Target, the copper chaperone PCu(A)C from Rhodovibrio: MLKKFIIAAALTLAALAPASAHHEGEVTAKHGIKVSHGWTVATASMSDGIEVYMTMWNEGETTDKLVGAELPFADDAVIQAQSISEDGELEMRDLKAVNLKPGQAITMHPQGVHLVFNNVQRVLRAGDSFHAHLEFAKAGEVEVEITVMAPDHAKEMM

Starting binder, a 66-residue miniprotein: MSRRERGRERRRERESEERQEREKAALAPVLEEKLDRLLRDGGGNPIEIRYIREQLRDLPDLVYKD

Computed backbone of the complex, before any changes:
């Protein structure tokens, strides 16, 4: 009985790693920047905004920084992260950039760094995919595939 | 780029780095306390726990809008 729980957890992690050929940002990567595991949540209608998440990895030898992101069917991204106010409370703040040091991986999360695209001119249905265009200060434009997840599946990612 | 422009840019970069270090120093203990609460409750979300641990290992350098 307990073995099924452990096996299920291990398979979930392994599924994030297989077939690197399809998720290798290496095809679009420059100066060692890789991006993978892009996802967002399906919308019921055209949305005022969507949150997009991904994993970024700097395999290069110099610090780079994410400075923006674009979609053809929305306004340019706002980069947000959780931060500390002067009063010591957690708050969500807009970012100008996110640094990636050599060897650093940053996994985006609703309670951490993430992208917000507003004025979305497309209904996103579960199983759809699209490409986002990230801008890195040194690597330049890096394209990443974003998978649209059903809301109940997305809750398991939070 | 002129020498004065390079000087101003270097000063802004240094100030940004100092701000980043202050922000990380302020954030780390809040995340540590949140992690401790999740672990004490015994029912904390495993994904949230892993995420906080990953953050504490190497807090990202965030550049805020002015």
């Amino acid at each position: 009985m307990l073995k099924k729980f452990i096996i299920a957890a291990a398979l979930t992690l392994a599924a994030l790693a297989p077939a690197s050929a399809h998720h290798e940002g290496e095809v679009t990567a420059k100066h060692g920047i890789k991006v993978s595991h892009g996802w967002t949540v399906a919308t019921a209608s055209m949305s005022d905004g969507i949150e997009v998440y991904m994993t970024m990895w700097n395999e290069g030898e110099t610090t780079d920084k994410l400075v923006g992101a674009e979609l053809p069917f929305a306004d340019d991204a706002v980069i947000q992260a959780q931060s500390i106010s002067e009063d010591g409370e957690l708050e969500m703040r807009d970012l100008k950039a996110v640094n990636l040091k050599p060897g650093q991986a940053i996994t985006m999360h609703p309670q951490g760094v993430h992208l917000v695209f507003n004025n979305v001119q497309r209904v996103l249905r579960a199983g759809d995919s699209f490409h986002a265009h990230l801008e890195f200060a040194k690597a330049g434009e890096v394209e990443v595939e974003i998978t649209v997840m059903a809301p109940d599946h997305a809750k398991e990612m939070m | 780029m002129s020498r004065r422009e390079r000087g101003r840019e270097r000063r802004r970069e240094r100030e940004s780095e100092e701000r980043q270090e202050r922000e990380k120093a302020a954030l780390a203990p809040v995340l540590e306390e949140k992690l401790d609460r999740l672990l004490r409750d015994g029912g904390g979300n495993p994904i949230e726990i892993r995420y906080i641990r990953e953050q504490l290992r190497d807090l990202p350098d965030l550049v805020y809008k002015d």

The site lay along the target's strands between A81 and T107, with the loop around H109 and the C-terminal end alongside. The binder laid its first helix against target I84, its second near I106 and H109, and a short strand beside D94 to N99. All structures and binding effects here were computed, not observed. Replacements are always in the binder, and residues numbered above 66 are the target's. The reference, initially the starting binder, means the best design so far.

The first step was L59F/P60A/L62H. L59 had grazed target K101 and Q104, P60 had rested on I106, and L62 on L95 and V98. The variant was predicted to bind far worse than the reference. It had no reliable pose. A polar histidine may have suited that hydrophobic patch poorly, though its effect was not isolated.

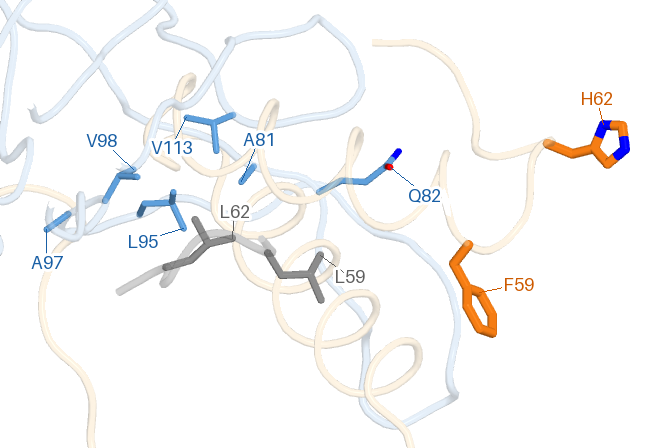
L62H and L59F laid onto the earlier pose near target L95 and V98, with old side chains gray, new ones orange and target residues blue. Each close-up shows one of several predicted models, with close polar atoms joined by dashes; only those that persist from model to model count as bonds in the text.

Next came M1Q/D58E/Y64E. M1 had no steady contact, D58 engaged target K101 and Q104, and Y64 lay on S83, R93 and L95, hydrogen-bonding to S83. The computed outcome was a large loss of binding. No dependable complex emerged; trading a broad aromatic ring for a carboxylate beside L95 was one plausible cause.

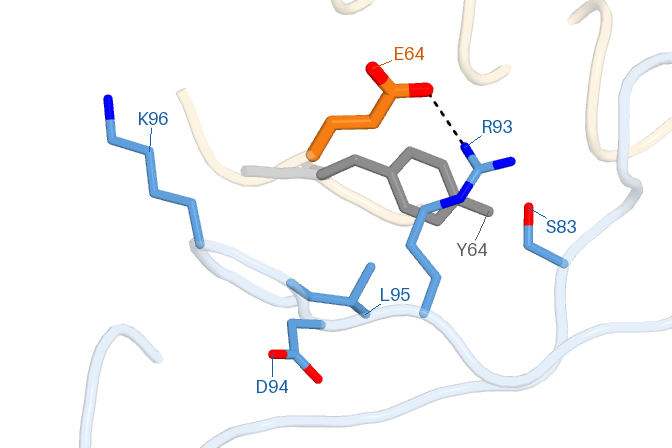
Y64E near target S83, R93 and L95.

In V30I/D58N/V63T/K65R, D58 changed along with V30, which touched target I84 and L90, and V63 and K65, whose backbones paired with K96/A97 and D94 respectively. With these in place, the binder was predicted to be weaker. Its placement was uncertain, though removing the charge that paired D58 with K101 could have contributed.

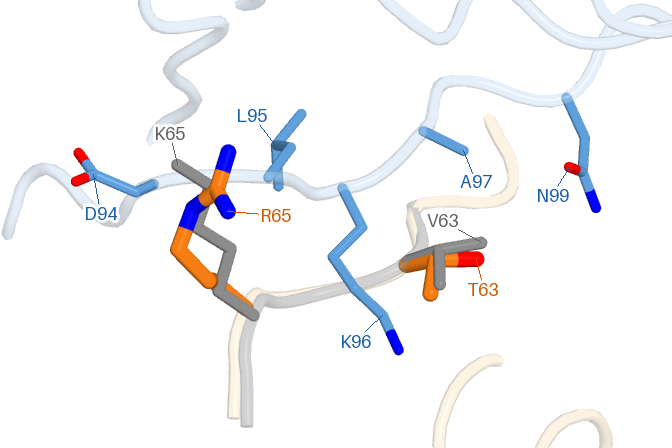
V63T and K65R near target D94, K96 and A97.

E23R/V30I/Y51D again altered V30, together with E23, salt-bridged to target R93, and Y51, which lay against H109 and G112. Given these, the binder was expected to bind worse. The model settled on no pose. An arginine facing R93 might have been repelled, and aspartate would have covered less of the loop than tyrosine.

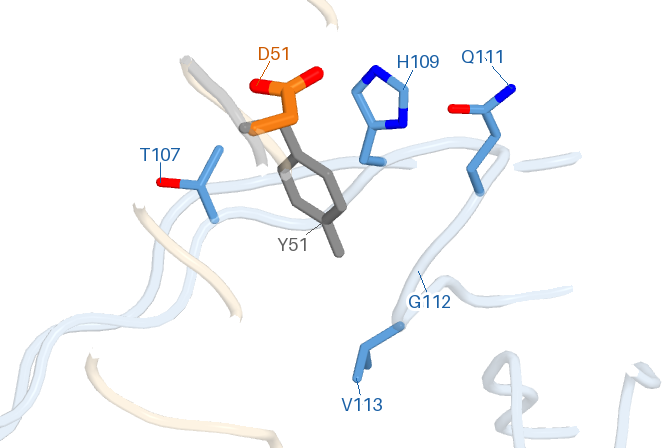
Y51D laid onto the earlier pose near target H109 and G112.

V30I was then made alone, at the contact with target I84 and L90. Predicted affinity held steady, and the starting binder remained the reference. Isoleucine touched the same residues, so the extra carbon apparently added little.

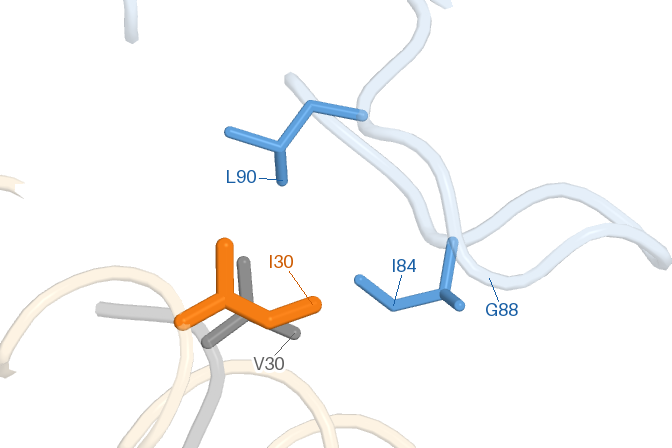
V30I beside target I84 and L90.

E48K/D61Q/V63A followed. E48 had only brushed target Q111, while D61 paired its backbone with N99, and V63 with K96 and A97. This variant probably bound far worse, by the computation. It could not be placed reliably. Alanine favors strands less than valine does, which may have loosened the pairing.

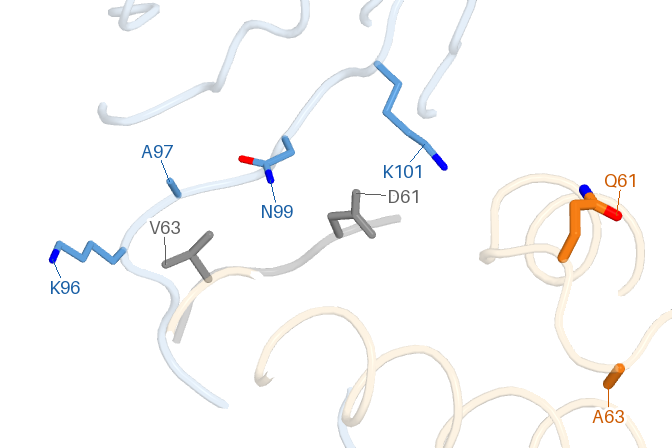
V63A and D61Q laid onto the earlier pose near target K96, A97 and N99.

E23Q/V63T/K65R revisited the salt bridge to target R93 and the residues pairing with D94, K96 and A97. The modelled result was a gain in binding, and all three were carried into the new reference. Q23 hydrogen-bonded to target S83, while Y64 shifted its bond from S83 to the Q82 backbone. T63, beta-branched like valine, kept the pairing, and R65 added a bond to the L95 backbone. Credit could not be divided, but the result cast suspicion on D58N in the earlier set containing V63T/K65R.

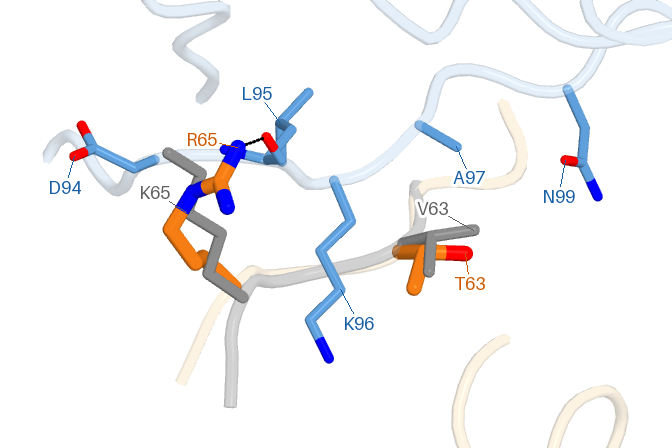
K65R and V63T along target D94 to A97.

D61N came next. In the reference, D61 paired with target N99 and formed a salt bridge with K101. Once it was introduced, the binder became a far tighter one in the prediction, and this became the reference. N61 gave up the salt bridge but kept the pairing, added hydrogen bonds to the N99 backbone and Q104, and touched I106. An amide can donate hydrogen bonds where a carboxylate only accepts, which probably suited this spot. Elsewhere, binder Q23 switched to target R93, and Q55 reached Q82.

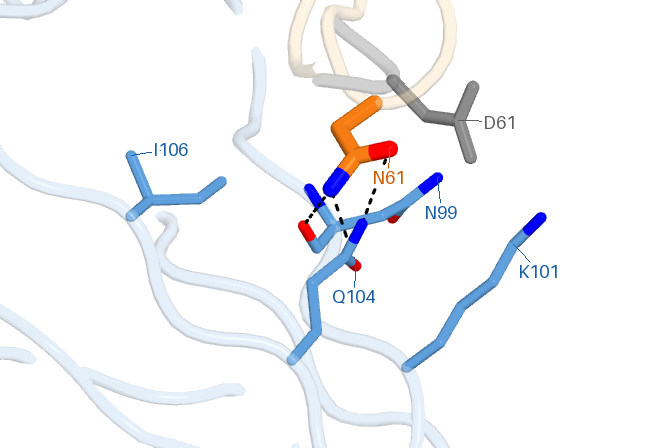
D61N among target N99, K101, Q104 and I106.

Y51N replaced a ring that now lay on target H109 and M158 and hydrogen-bonded to the M157 backbone. The binder was expected to bind no differently, and the reference stood. N51 still touched H109 and bonded to it through its own backbone, suggesting that the ring was dispensable.

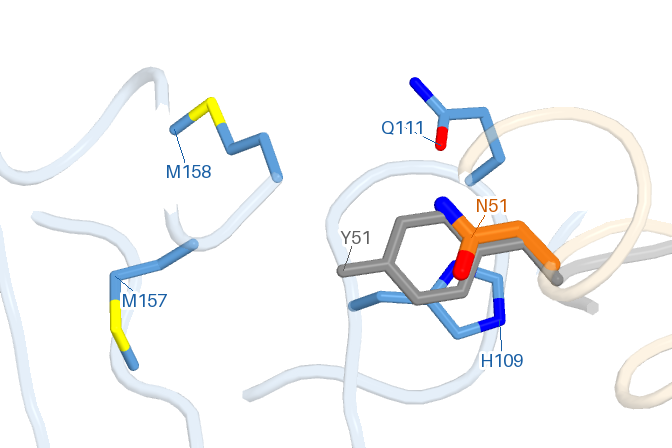
Y51N near target H109, M157 and M158.

R65T changed a residue that paired with target D94 and hydrogen-bonded to R93 and the L95 backbone. Computed affinity stayed level, so R65 remained. T65 preserved the D94 pairing and bonded to the K96 backbone, implying that the main chain mattered more here than the charge.

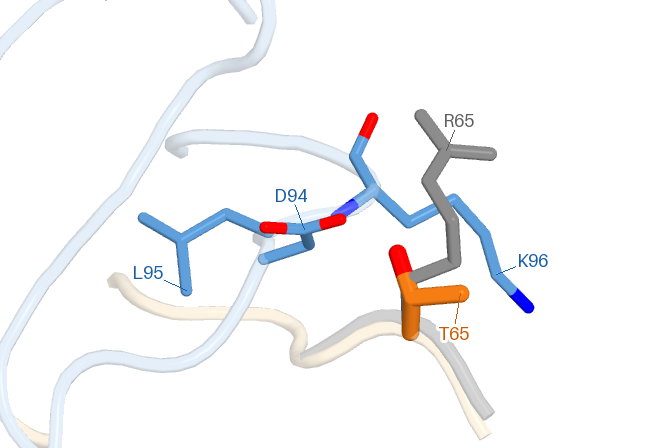
R65T beside target D94, L95 and K96.

Then came E18A/Q23E/A26K/V30I. E18 had no steady contact, Q23 bonded to target R93, A26 skimmed I84, and V30 rested on it. The variant was predicted to bind about equally and was not kept. E23 restored the salt bridge with R93 and the other positions' contacts were unchanged, so a charge pair seemed to offer no clear advantage there.

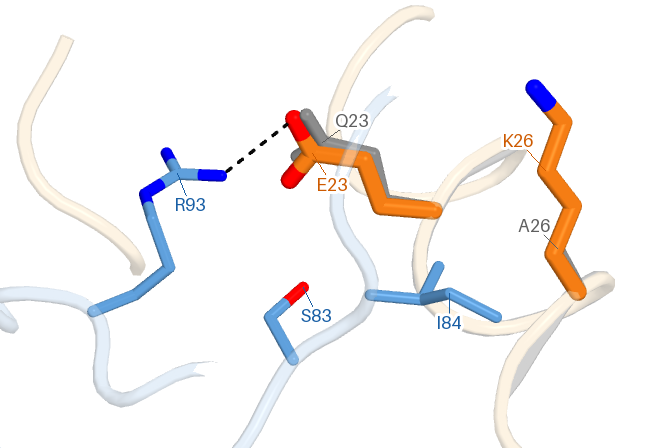
Q23E and A26K near target R93 and I84.

N45S altered a loop residue that by now had no steady contact. The predicted outcome was no real change in binding, leaving the reference as it was. Serine made no steady contact either, consistent with a position off the interface.

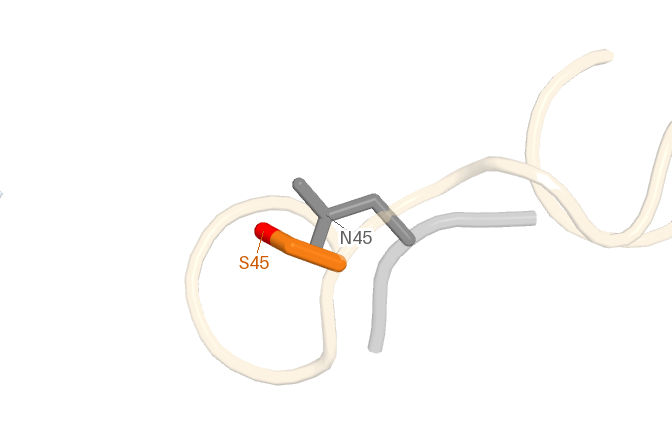
N45S, with no target residue close enough to draw.

N61I/Y64F/R65W replaced the amide bonded to target N99 and Q104, the tyrosine bonded to the Q82 backbone, and the arginine alongside D94. With these, the modelled binder became weaker. The strand stayed paired and packing grew, with I61 reaching V98, F64 reaching A81, and W65 lying on L95 and K96. The bonds to Q104 and Q82 disappeared, however. Extra hydrophobic contact apparently did not make up for lost polar bonds, though no single replacement could be blamed.

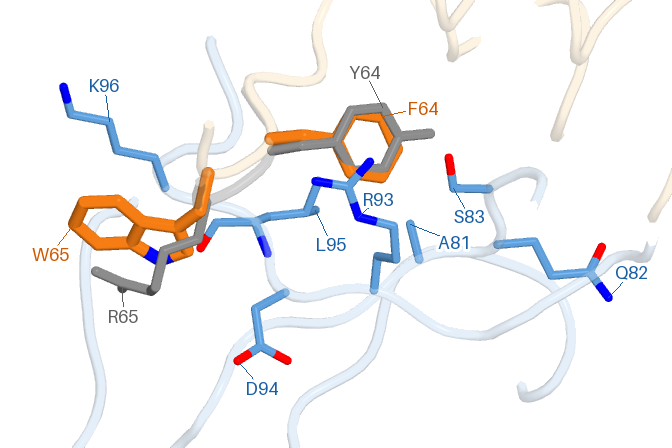
Y64F and R65W near target A81 to S83 and R93 to K96.

In Q23M/L27V/E54S/L62P, Q23 had bonded to target R93, L27 had lain on S83 and I84, E54 had grazed T107 and H109, and L62 had sat on L95 and V98. Given this set, the binder was expected to bind far worse. No trustworthy pose was found. Proline lacks a backbone NH and may have distorted the strand, while valine would have shortened the reach toward I84.

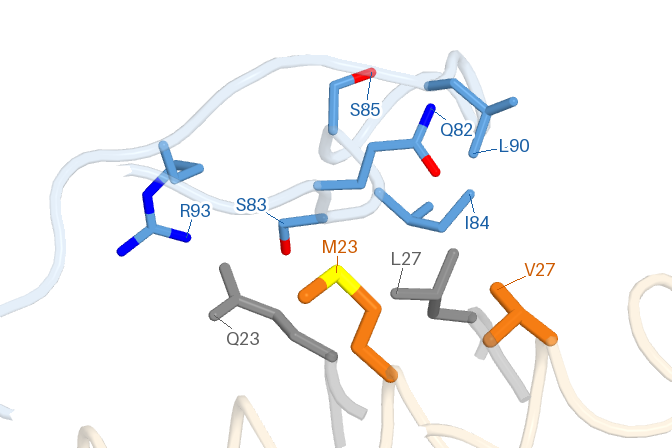
L27V and Q23M laid onto the earlier pose near target S83, I84 and R93.

V30I/N45S/Y51N/E54F changed V30 on target I84, the noncontacting N45, Y51 on H109 and M158, and E54 at the fringe of T107 and H109. Predicted affinity rose, and all four entered the reference. F54 lay against T107 and H109, while N51 held H109 and bonded to the M158 backbone. I30 only skimmed I84, S45 made no steady contact, and Y64 lost its Q82 bond. Since the other three had each been neutral alone, the phenylalanine's broader packing was the likeliest cause, although E54F was never tested by itself.

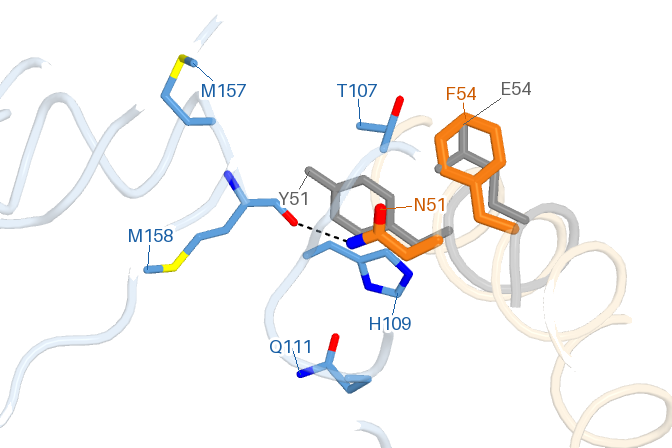
Y51N and E54F near target T107, H109 and M158.

R57V/D58E/N61K/L62A altered R57, bonded to the target A105 backbone, D58 on I106, N61 with its bonds to N99 and Q104, and L62 on L95. The variant was predicted to bind far worse and was dropped. It gave no reliable complex, plausibly because several neighboring contacts were disturbed at once.

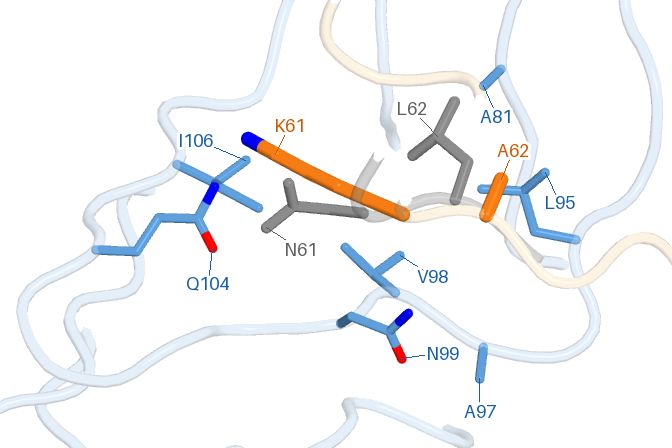
N61K and L62A near target L95, N99, Q104 and I106.

The best design overall was therefore the reference carrying E23Q/V30I/N45S/Y51N/E54F/D61N/V63T/K65R. It had a confidently modelled interface and was predicted to bind far better than the start.

Final binder: MSRRERGRERRRERESEERQERQKAALAPILEEKLDRLLRDGGGSPIEIRNIRFQLRDLPNLTYRD

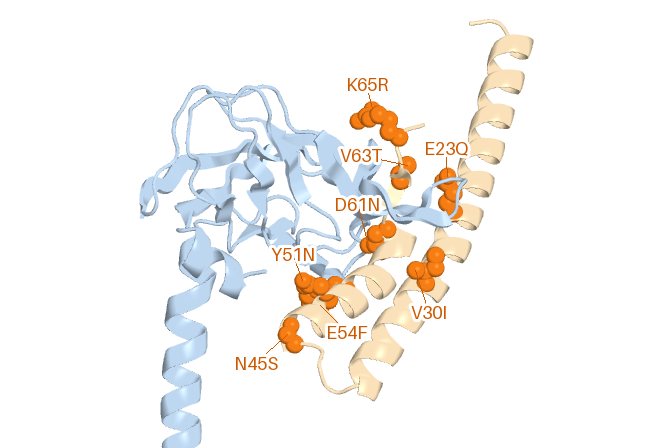
The final complex, with the target pale blue, the binder pale orange and side chains that differ from the start as orange spheres.

For this target, the predictions favored a binder whose residues 61 to 65 paired with target D94 to N99. The clearest preference was for asparagine at 61, hydrogen-bonding to N99 and Q104. The best design supported it with leucine at 62 and tyrosine at 64 over L95, and a beta-branched residue at 63. On the helices, the predictions favored an aromatic ring at 54 against T107 and H109, though on indirect evidence, while L27 covered I84 and Q23 met R93. Positions 30, 45, 51 and 65 tolerated the single replacements tried. The changes to avoid, all inferred from combined replacements, were replacing L62 or D58, putting alanine at 63 or a carboxylate at 64, facing R93 with a positive charge, and trading the polar groups around the strand for hydrophobic bulk.